A nanobody meets a difficult surface here. The target offers a greasy strip of leucine and isoleucine for nonpolar side chains to cover, but acidic residues line one edge, and a flexible glycine-rich loop closes the other. A binder has to bury the strip without stranding charge on it, and still satisfy the polar rim. The target is a DUF4224 domain-containing protein from Pseudomonadaceae. Every structure and affinity change described here is a model's prediction, and none has been tested at the bench.

Target sequence: MMLLTPEEVADLTGYRKHSAQIRWLDAQQIPYLVGGDGRAKVLRAPLIERLGGSYAQLSTEQEPQLRLDRVQPSKR

Starting nanobody sequence: EVQLVESGGGVVQPGGSLRLSCVASRIPVSRLIIAWYRQTPGNQRDWLATIAGRNFILYADSVKGRFTVSRDNAKNTVYLQMNSLRPEDTALYYCRDVLRDYWGQGTLVTVSS

The two are predicted to dock like this:
Amino acid sequence: MMLLTPEEVADLTGYRKHSAQIRWLDAQQIPYLVGGDGRAKVLRAPLIERLGGSYAQLSTEQEPQLRLDRVQPSKR
Amino acid sequence: EVQLVESGGGVVQPGGSLRLSCVASRIPVSRLIIAWYRQTPGNQRDWLATIAGRNFILYADSVKGRFTVSRDNAKNTVYLQMNSLRPEDTALYYCRDVLRDYWGQGTLVTVSS
């Protein structure tokens, strides 16, 4: 999934309160958007790179479309 | 200043197991983003796994299923459990505080018959 789930954001930040999660993400310079529900929306690929990993080395789950579903997800 | 010390490296036969330790000082390990890497001579360091936040863990595909990261907050230590070791796992293994870009000195793992 392209976004972290709310549970994953809680596991990442260590907080359940939305404002605390956002402050933690800001302090770590992790990119996020705030949704209409007030929750942080964190993209997996930028997060993995910020956490010292490589998105390409985690390709099995998110390797999006090896199918004819050529809807321009062309992620590398 | 944070300090990280790796240990637990050694010589093991193929198919064997080792558990590496990364002991942190001055900062609770629960507040750190700790990643494991390995390096062979003449090559860049390869990312293996990261543990962050409360329990957010990532593995590189190359080690998923064989390596497991865990954390013991009471000992301020992150572990890398390595199972089913192969000769290509021979390398110098490092832990890293990702946000501070601080690296330990490394611990050598040799897998040979």
């Amino acid at each position: 999934m392209m976004l972290l789930t709310p549970e994953e954001v809680a596991d990442l930040t260590g907080y359940r309160k939305h404002s605390a999660q956002i402050r933690w993400l800001d302090a770590q310079q992790i990119p996020y958007l705030v949704g209409g529900d007030g929750r942080a929306k964190v993209l997996r690929a930028p997060l993995i790179e910020r956490l010292g990993g490589s998105y390409a080395q985690l390709s099995t789950e998110q390797e999006p479309q090896l199918r004819l579903d050529r809807v321009q997800p062309s992620k590398r | 200043e944070v300090q990280l010390v790796e240990s637990g490296g050694g010589v093991v036969q193929p198919g064997g197991s080792l558990r590496l330790s990364c002991v942190a000082s001055r900062i609770p390990v629960s507040r750190l983003i700790i990643a494991w890497y390995r390096q062979t001579p003449g090559n860049q360091r390869d990312w293996l796994a990261t543990i962050a936040g409360r329990n957010f863990i990532l593995y590189a595909d190359s080690v998923k299923g064989r390596f497991t990261v865990s954390r013991d907050n009471a000992k301020n230590t992150v572990y890398l459990q390595m199972n089913s070791l192969r000769p290509e796992d021979t390398a110098l293994y490092y832990c890293r505080d990702v946000l501070r870009d601080y690296w330990g000195q490394g611990t050598l793992v040799t897998v040979s018959s």

Numbering simply counts along each chain, so it does not follow antibody schemes. In the starting model, CDR2 does much of the work: binder F56 covers target L4, L12, L47 and L51, while R54 pairs with target D11. I33 in CDR1 and V98 in CDR3 both pack on target L51. Framework residues Y37, W47 and D61 hold the loop that runs from target G52 to S59.

## T50M + Y59R

This variant changes two CDR2 positions, and its predicted affinity is lower, so the parent stays. In the parent, the T50 side chain hydrogen-bonds to the backbone of target L51 and packs on that residue, while Y59 only grazes target L58. The model gives no reliable pose for the variant. Methionine cannot replace threonine's hydrogen bond, which may be part of the cost, but the two swaps are not separated.

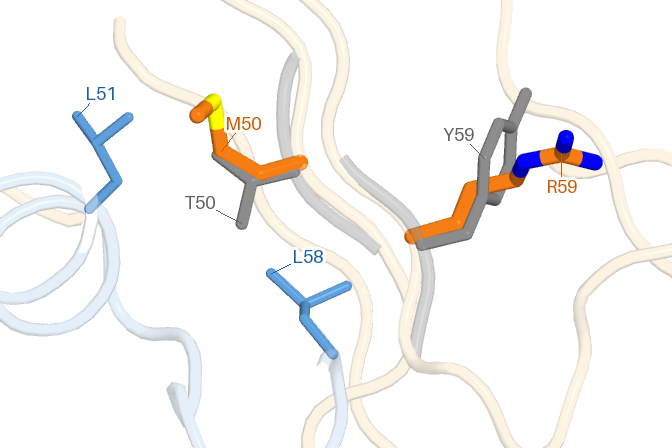
T50M and Y59R beside target L51 and L58, with the old side chains in gray, the new ones in orange and the target's residues in blue. These views use one predicted model apiece and draw its polar contacts as dashes; the text counts only contacts that most of the models share.

## L58I + D101N

One swap is in CDR2 and the other in CDR3. Together they give higher predicted affinity, and the variant becomes the parent. I58 keeps the packing that L58 had on target I48 and L51, as expected for two nonpolar side chains of equal size. Residue 101 has no steady target contact before or after. The model also loses the salt bridge between binder R54 and target D11, so the contacts do not explain the gain.

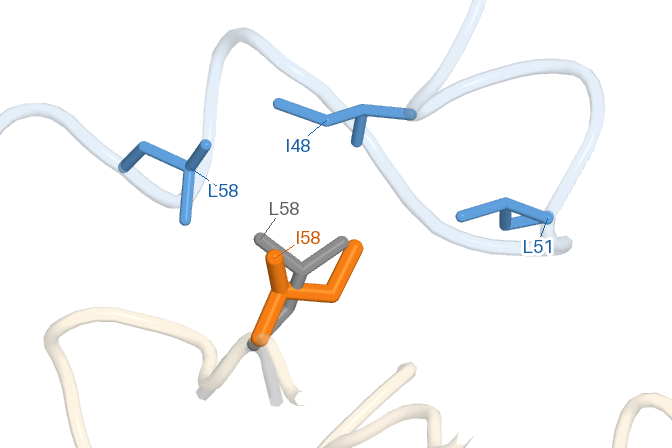
L58I in CDR2, shown with target I48, L51 and L58.

## I33W

With this single CDR1 swap, predicted affinity is far higher, and the variant becomes the parent. I33 packs only on target L51. W33 keeps that contact and adds W24, Q28, I30 and R50, while the whole pose shifts and binder W47 gains packing on target I48. The likely reason is size: a large aromatic side chain covers much more of this mostly nonpolar patch.

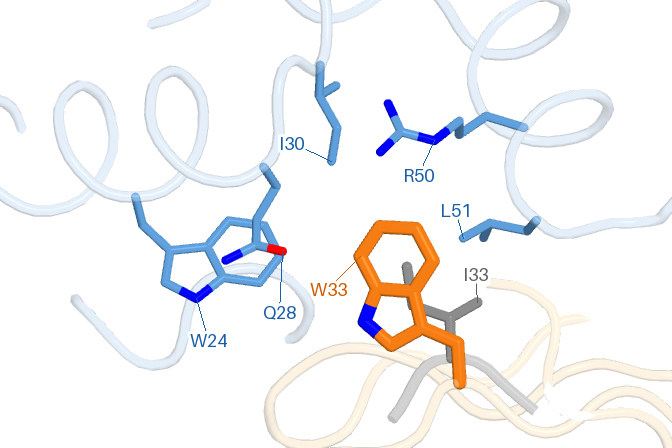
I33W in CDR1, shown with target W24, Q28, I30, R50 and L51.

## N55K + L99K

Here a lysine enters CDR2 and another enters CDR3. Predicted affinity is higher again, and both swaps carry forward. K55 keeps the backbone-to-backbone hydrogen bond that N55 makes with target D11, and its side chain now packs on D11 too. Opposite charges probably help there. At position 99 one light touch replaces another, on target Q28 instead of R50, so that swap's share is unclear.

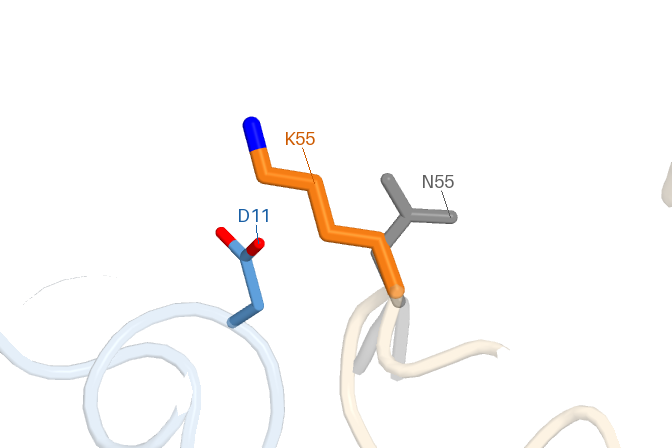
N55K in CDR2, shown with target D11.

## G53D + R96V

Predicted affinity is far lower for this pairing of a CDR2 swap with a CDR3 swap, and the parent is kept. Binder G53 lies lightly against target L12 and W24; D53 keeps only the W24 touch. V96 loses the slight contact R96 has with target G52. Nearby, A52 no longer packs on target L51, and R54 drops its backbone hydrogen bond with target L12. A charged side chain beside nonpolar neighbors is a plausible problem, though R96V could contribute.

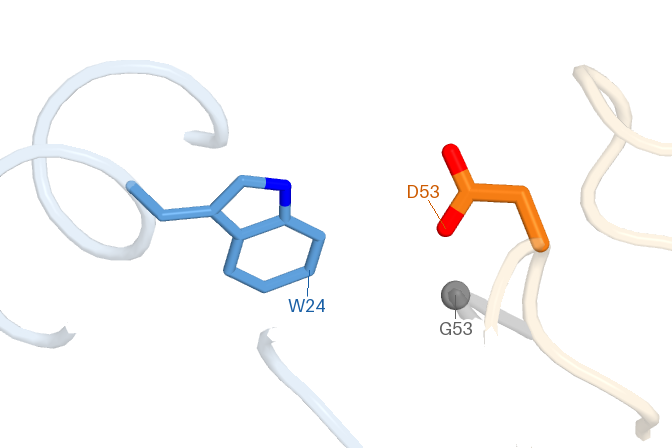
G53D in CDR2, shown with target W24.

## W33I + K55G

This variant returns position 33 to isoleucine and removes the side chain at 55. Its predicted affinity is far lower, and the parent stands. I33 holds only target L51, giving up Q28, I30 and R50. G55 loses the hydrogen bond with target D11 and merely brushes it, although R54 and F56 now pack on D11. The smaller side chain at 33 probably accounts for much of the loss, since I33W alone gives a large gain; the effect of K55G is not isolated.

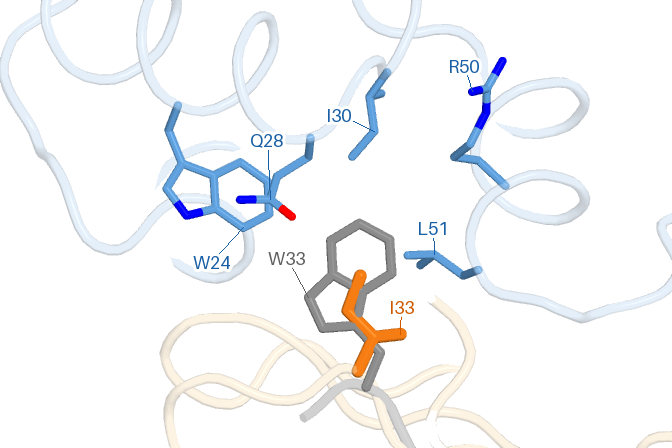
W33I in CDR1, shown with target W24, Q28, I30, R50 and L51.

## I58V + K99A

Trimming one side chain in CDR2 and one in CDR3 leaves predicted affinity lower, and the parent does not change. V58 still packs on target I48 and L58, just as I58 does. A99 loses K99's faint touch on target Q28. Valine is slightly smaller than isoleucine and may fill the space less well, but the listed contacts barely differ and either swap could be responsible.

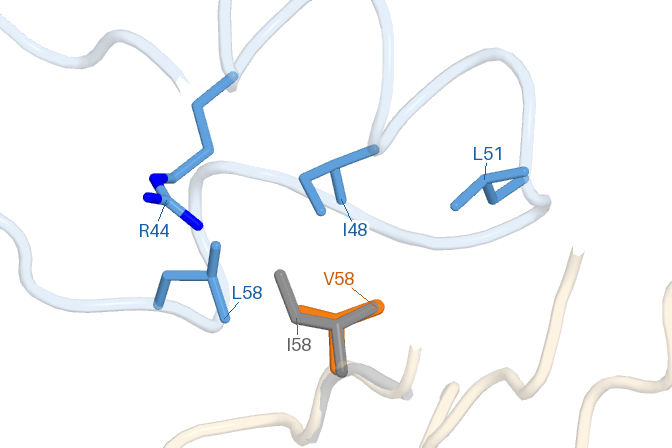
I58V in CDR2, shown with target R44, I48, L51 and L58.

## G53S + I58Y

Both swaps fall in CDR2, and predicted affinity is far lower; the parent remains. Without a dependable pose for the variant, only the parent's contacts can be read: G53 lightly meets target L12 and W24, and I58 packs on target I48 and L58. Tyrosine is much bulkier than isoleucine and carries a polar group, so it may not fit where I58 does. The serine's effect cannot be told apart.

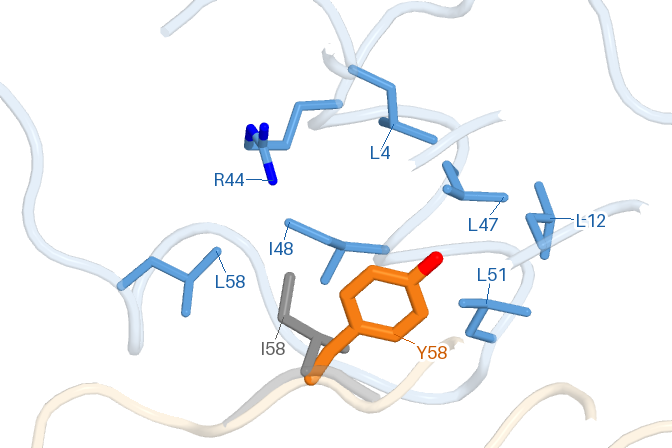
I58Y in CDR2, shown with target L4, L12, R44, L47, I48, L51 and L58.

## F56M

This lone CDR2 swap lowers predicted affinity, and the parent is retained. F56 packs on target L4, E8, L12, L47 and L51. M56 keeps L4, L12 and L47, loses E8 and L51, and picks up D11. Methionine is nonpolar, which suits the leucines, but it lacks phenylalanine's aromatic ring and may cover them less well.

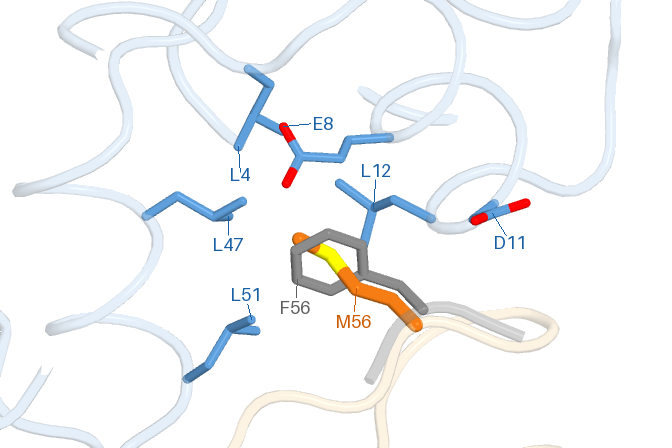
F56M in CDR2, shown with target L4, E8, D11, L12, L47 and L51.

## F56N

At the same CDR2 position, asparagine makes predicted affinity far lower, and the parent holds. The model no longer settles on a trustworthy pose, so any new contacts are unknown. What is at stake is F56's packing across target L4, L12, L47 and L51. A small polar side chain is a poor match for that cluster of leucines, which probably explains the size of the drop.

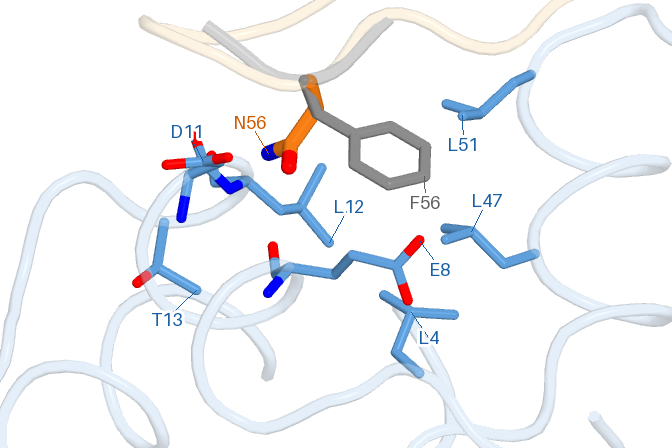
F56N in CDR2, shown with target L4, E8, D11, L12, T13, L47 and L51.

## R54H + F56L

Two CDR2 swaps together leave predicted affinity essentially unchanged, so the parent stays. H54 keeps R54's backbone hydrogen bond with target L12 and its packing on G14, and adds a backbone bond with D11. L56 packs on target E8, D11 and L12, but no longer on L4, L47 or L51, and W33 loses I30 and R50. Leucine is at least still nonpolar. Why the lost packing costs nothing overall is unclear, and one swap may be offsetting the other.

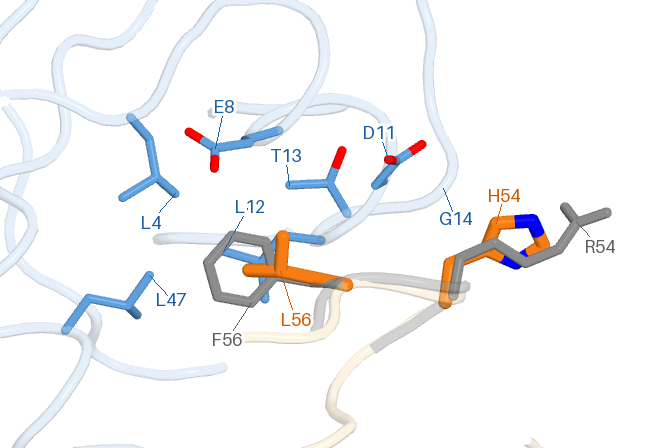
R54H and F56L in CDR2, shown with target L4, E8, D11, L12, T13, G14 and L47.

## F56E

Glutamate at this CDR2 position gives far lower predicted affinity, and the parent is unchanged. F56 packs against leucines with target E8 at their edge; for E56 the model offers no pose firm enough to interpret. A negative charge is unlikely to settle among leucines, and the target's own acids, E8 and D11, would probably repel it.

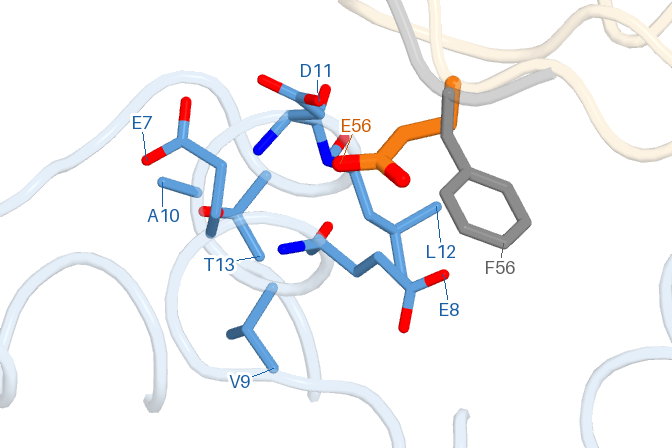
F56E in CDR2, shown with target E7, E8, V9, A10, D11, L12 and T13.

## T50L + R54P

With these two CDR2 swaps, predicted affinity falls far below the parent's, and the parent is kept. T50 bonds through its side chain to the backbone of target L51; R54 bonds backbone to backbone with target L12 and packs on G14. The variant's pose is too uncertain to show what survives. Leucine cannot make threonine's side-chain hydrogen bond, and proline is poorly suited to backbone hydrogen bonding, so either swap could be costly.

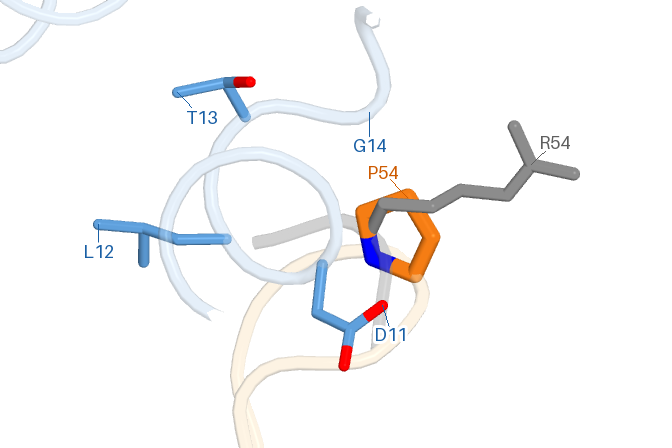
R54P in CDR2, shown with target D11, L12, T13 and G14.

## F56W + Y59I

Predicted affinity is lower for this CDR2 pair, and the parent carries on. W56 keeps every packing contact of F56 and adds target D11 and I48, plus a backbone hydrogen bond with D11. I59 grazes target L58 as Y59 does. However, the pose shifts: W33 loses I30 and R50, and V98 loses G52. Tryptophan's extra size may force that shift, though Y59I is not ruled out.

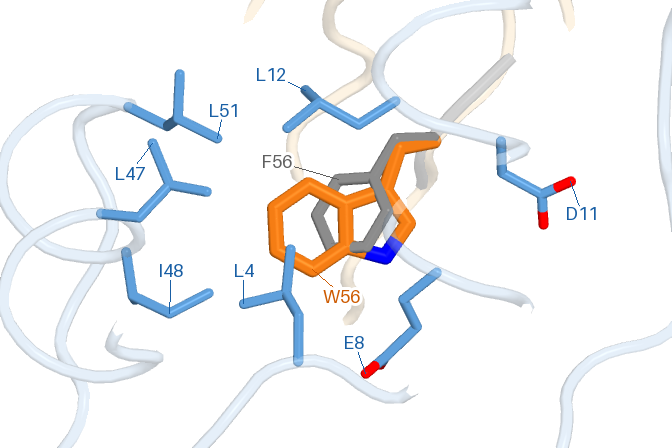
F56W in CDR2, shown with target L4, E8, D11, L12, L47, I48 and L51.

## A35M + V98D

One swap enlarges a CDR1 side chain and the other puts an acid in CDR3. Predicted affinity is far lower, and the parent stays in place. A35 only skims target L51, whereas V98 packs on both L51 and G52. No variant pose is clear enough to compare. Replacing a nonpolar contact with a negative charge is the likelier fault, but the larger M35 could also disturb the fit.

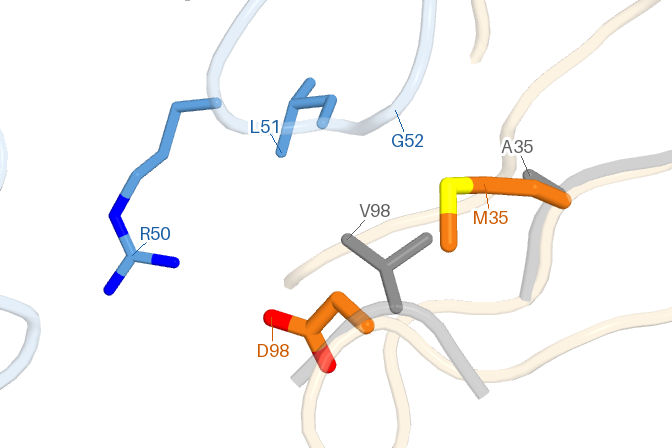
A35M and V98D, shown with target R50, L51 and G52.

## G53F + I58Q

This CDR2 pair has far lower predicted affinity, so the parent is not replaced. The parent's G53 has only light contact with target L12 and W24, while I58 packs on target I48 and L58. The variant's own contacts cannot be read with confidence. Glutamine is polar where isoleucine meets nonpolar residues, and phenylalanine is far larger than glycine; either could be at fault.

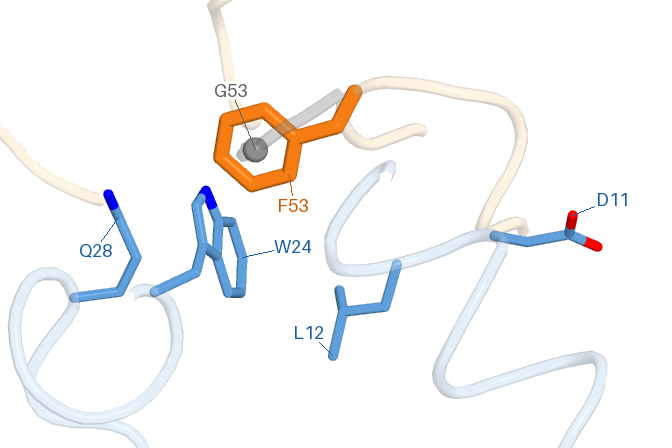
G53F in CDR2, shown with target D11, L12, W24 and Q28.

## T50K + Y59W

Again in CDR2, this pair makes predicted affinity far lower, and the parent stands. T50 holds target L51 by a side-chain hydrogen bond to its backbone and by packing, while Y59 barely meets target L58. The model finds no convincing arrangement for the variant. Lysine is longer than threonine and charged, so it probably sits badly against L51, but the larger W59 may matter as well.

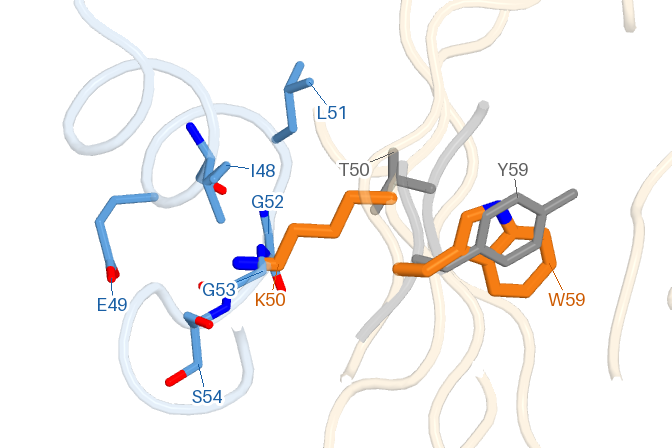
T50K and Y59W in CDR2, shown with target I48, E49, L51, G52, G53 and S54.

## What this target wants from a binder

The overall best design is the parent that emerges from N55K + L99K. It differs from the start by I33W, N55K, L58I, L99K and D101N, and its predicted affinity is far higher.

Final nanobody sequence: EVQLVESGGGVVQPGGSLRLSCVASRIPVSRLWIAWYRQTPGNQRDWLATIAGRKFIIYADSVKGRFTVSRDNAKNTVYLQMNSLRPEDTALYYCRDVKRNYWGQGTLVTVSS

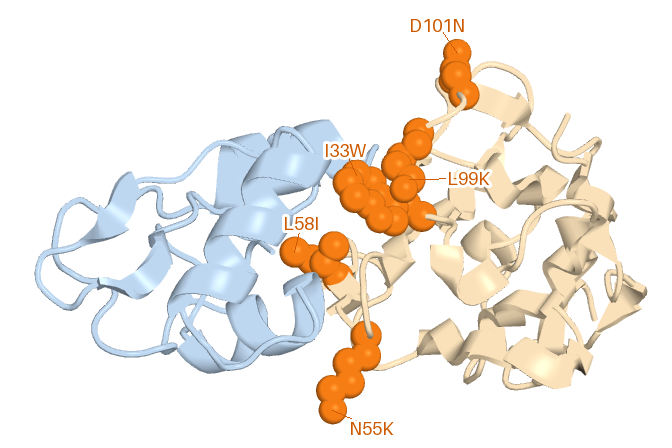
The whole final complex, with the target in pale blue, the binder in pale orange and the side chains that differ from the start as orange spheres.

The predictions favor a large aromatic side chain at binder position 33, where tryptophan spans target Q28, I30, R50 and L51. This is the clearest lesson, because I33W is tested alone. Position 56 needs a nonpolar side chain over the target's leucines. Phenylalanine is the best supported; methionine is worse, and asparagine and glutamate are far worse, each as a single swap. Leucine holds level only alongside R54H, and tryptophan is worse alongside Y59I.

Other preferences are less certain because the swaps come in pairs. Isoleucine looks suitable at 58, and lysine at 55 suits the acidic D11. Threonine at 50 and valine at 98 are best left alone, as is glycine at 53, where aspartate, serine and phenylalanine all appear in far weaker variants. R54 tolerates histidine alongside F56L, but proline there is a risk. Above all, the predictions advise against putting polar or acidic side chains on the leucine strip.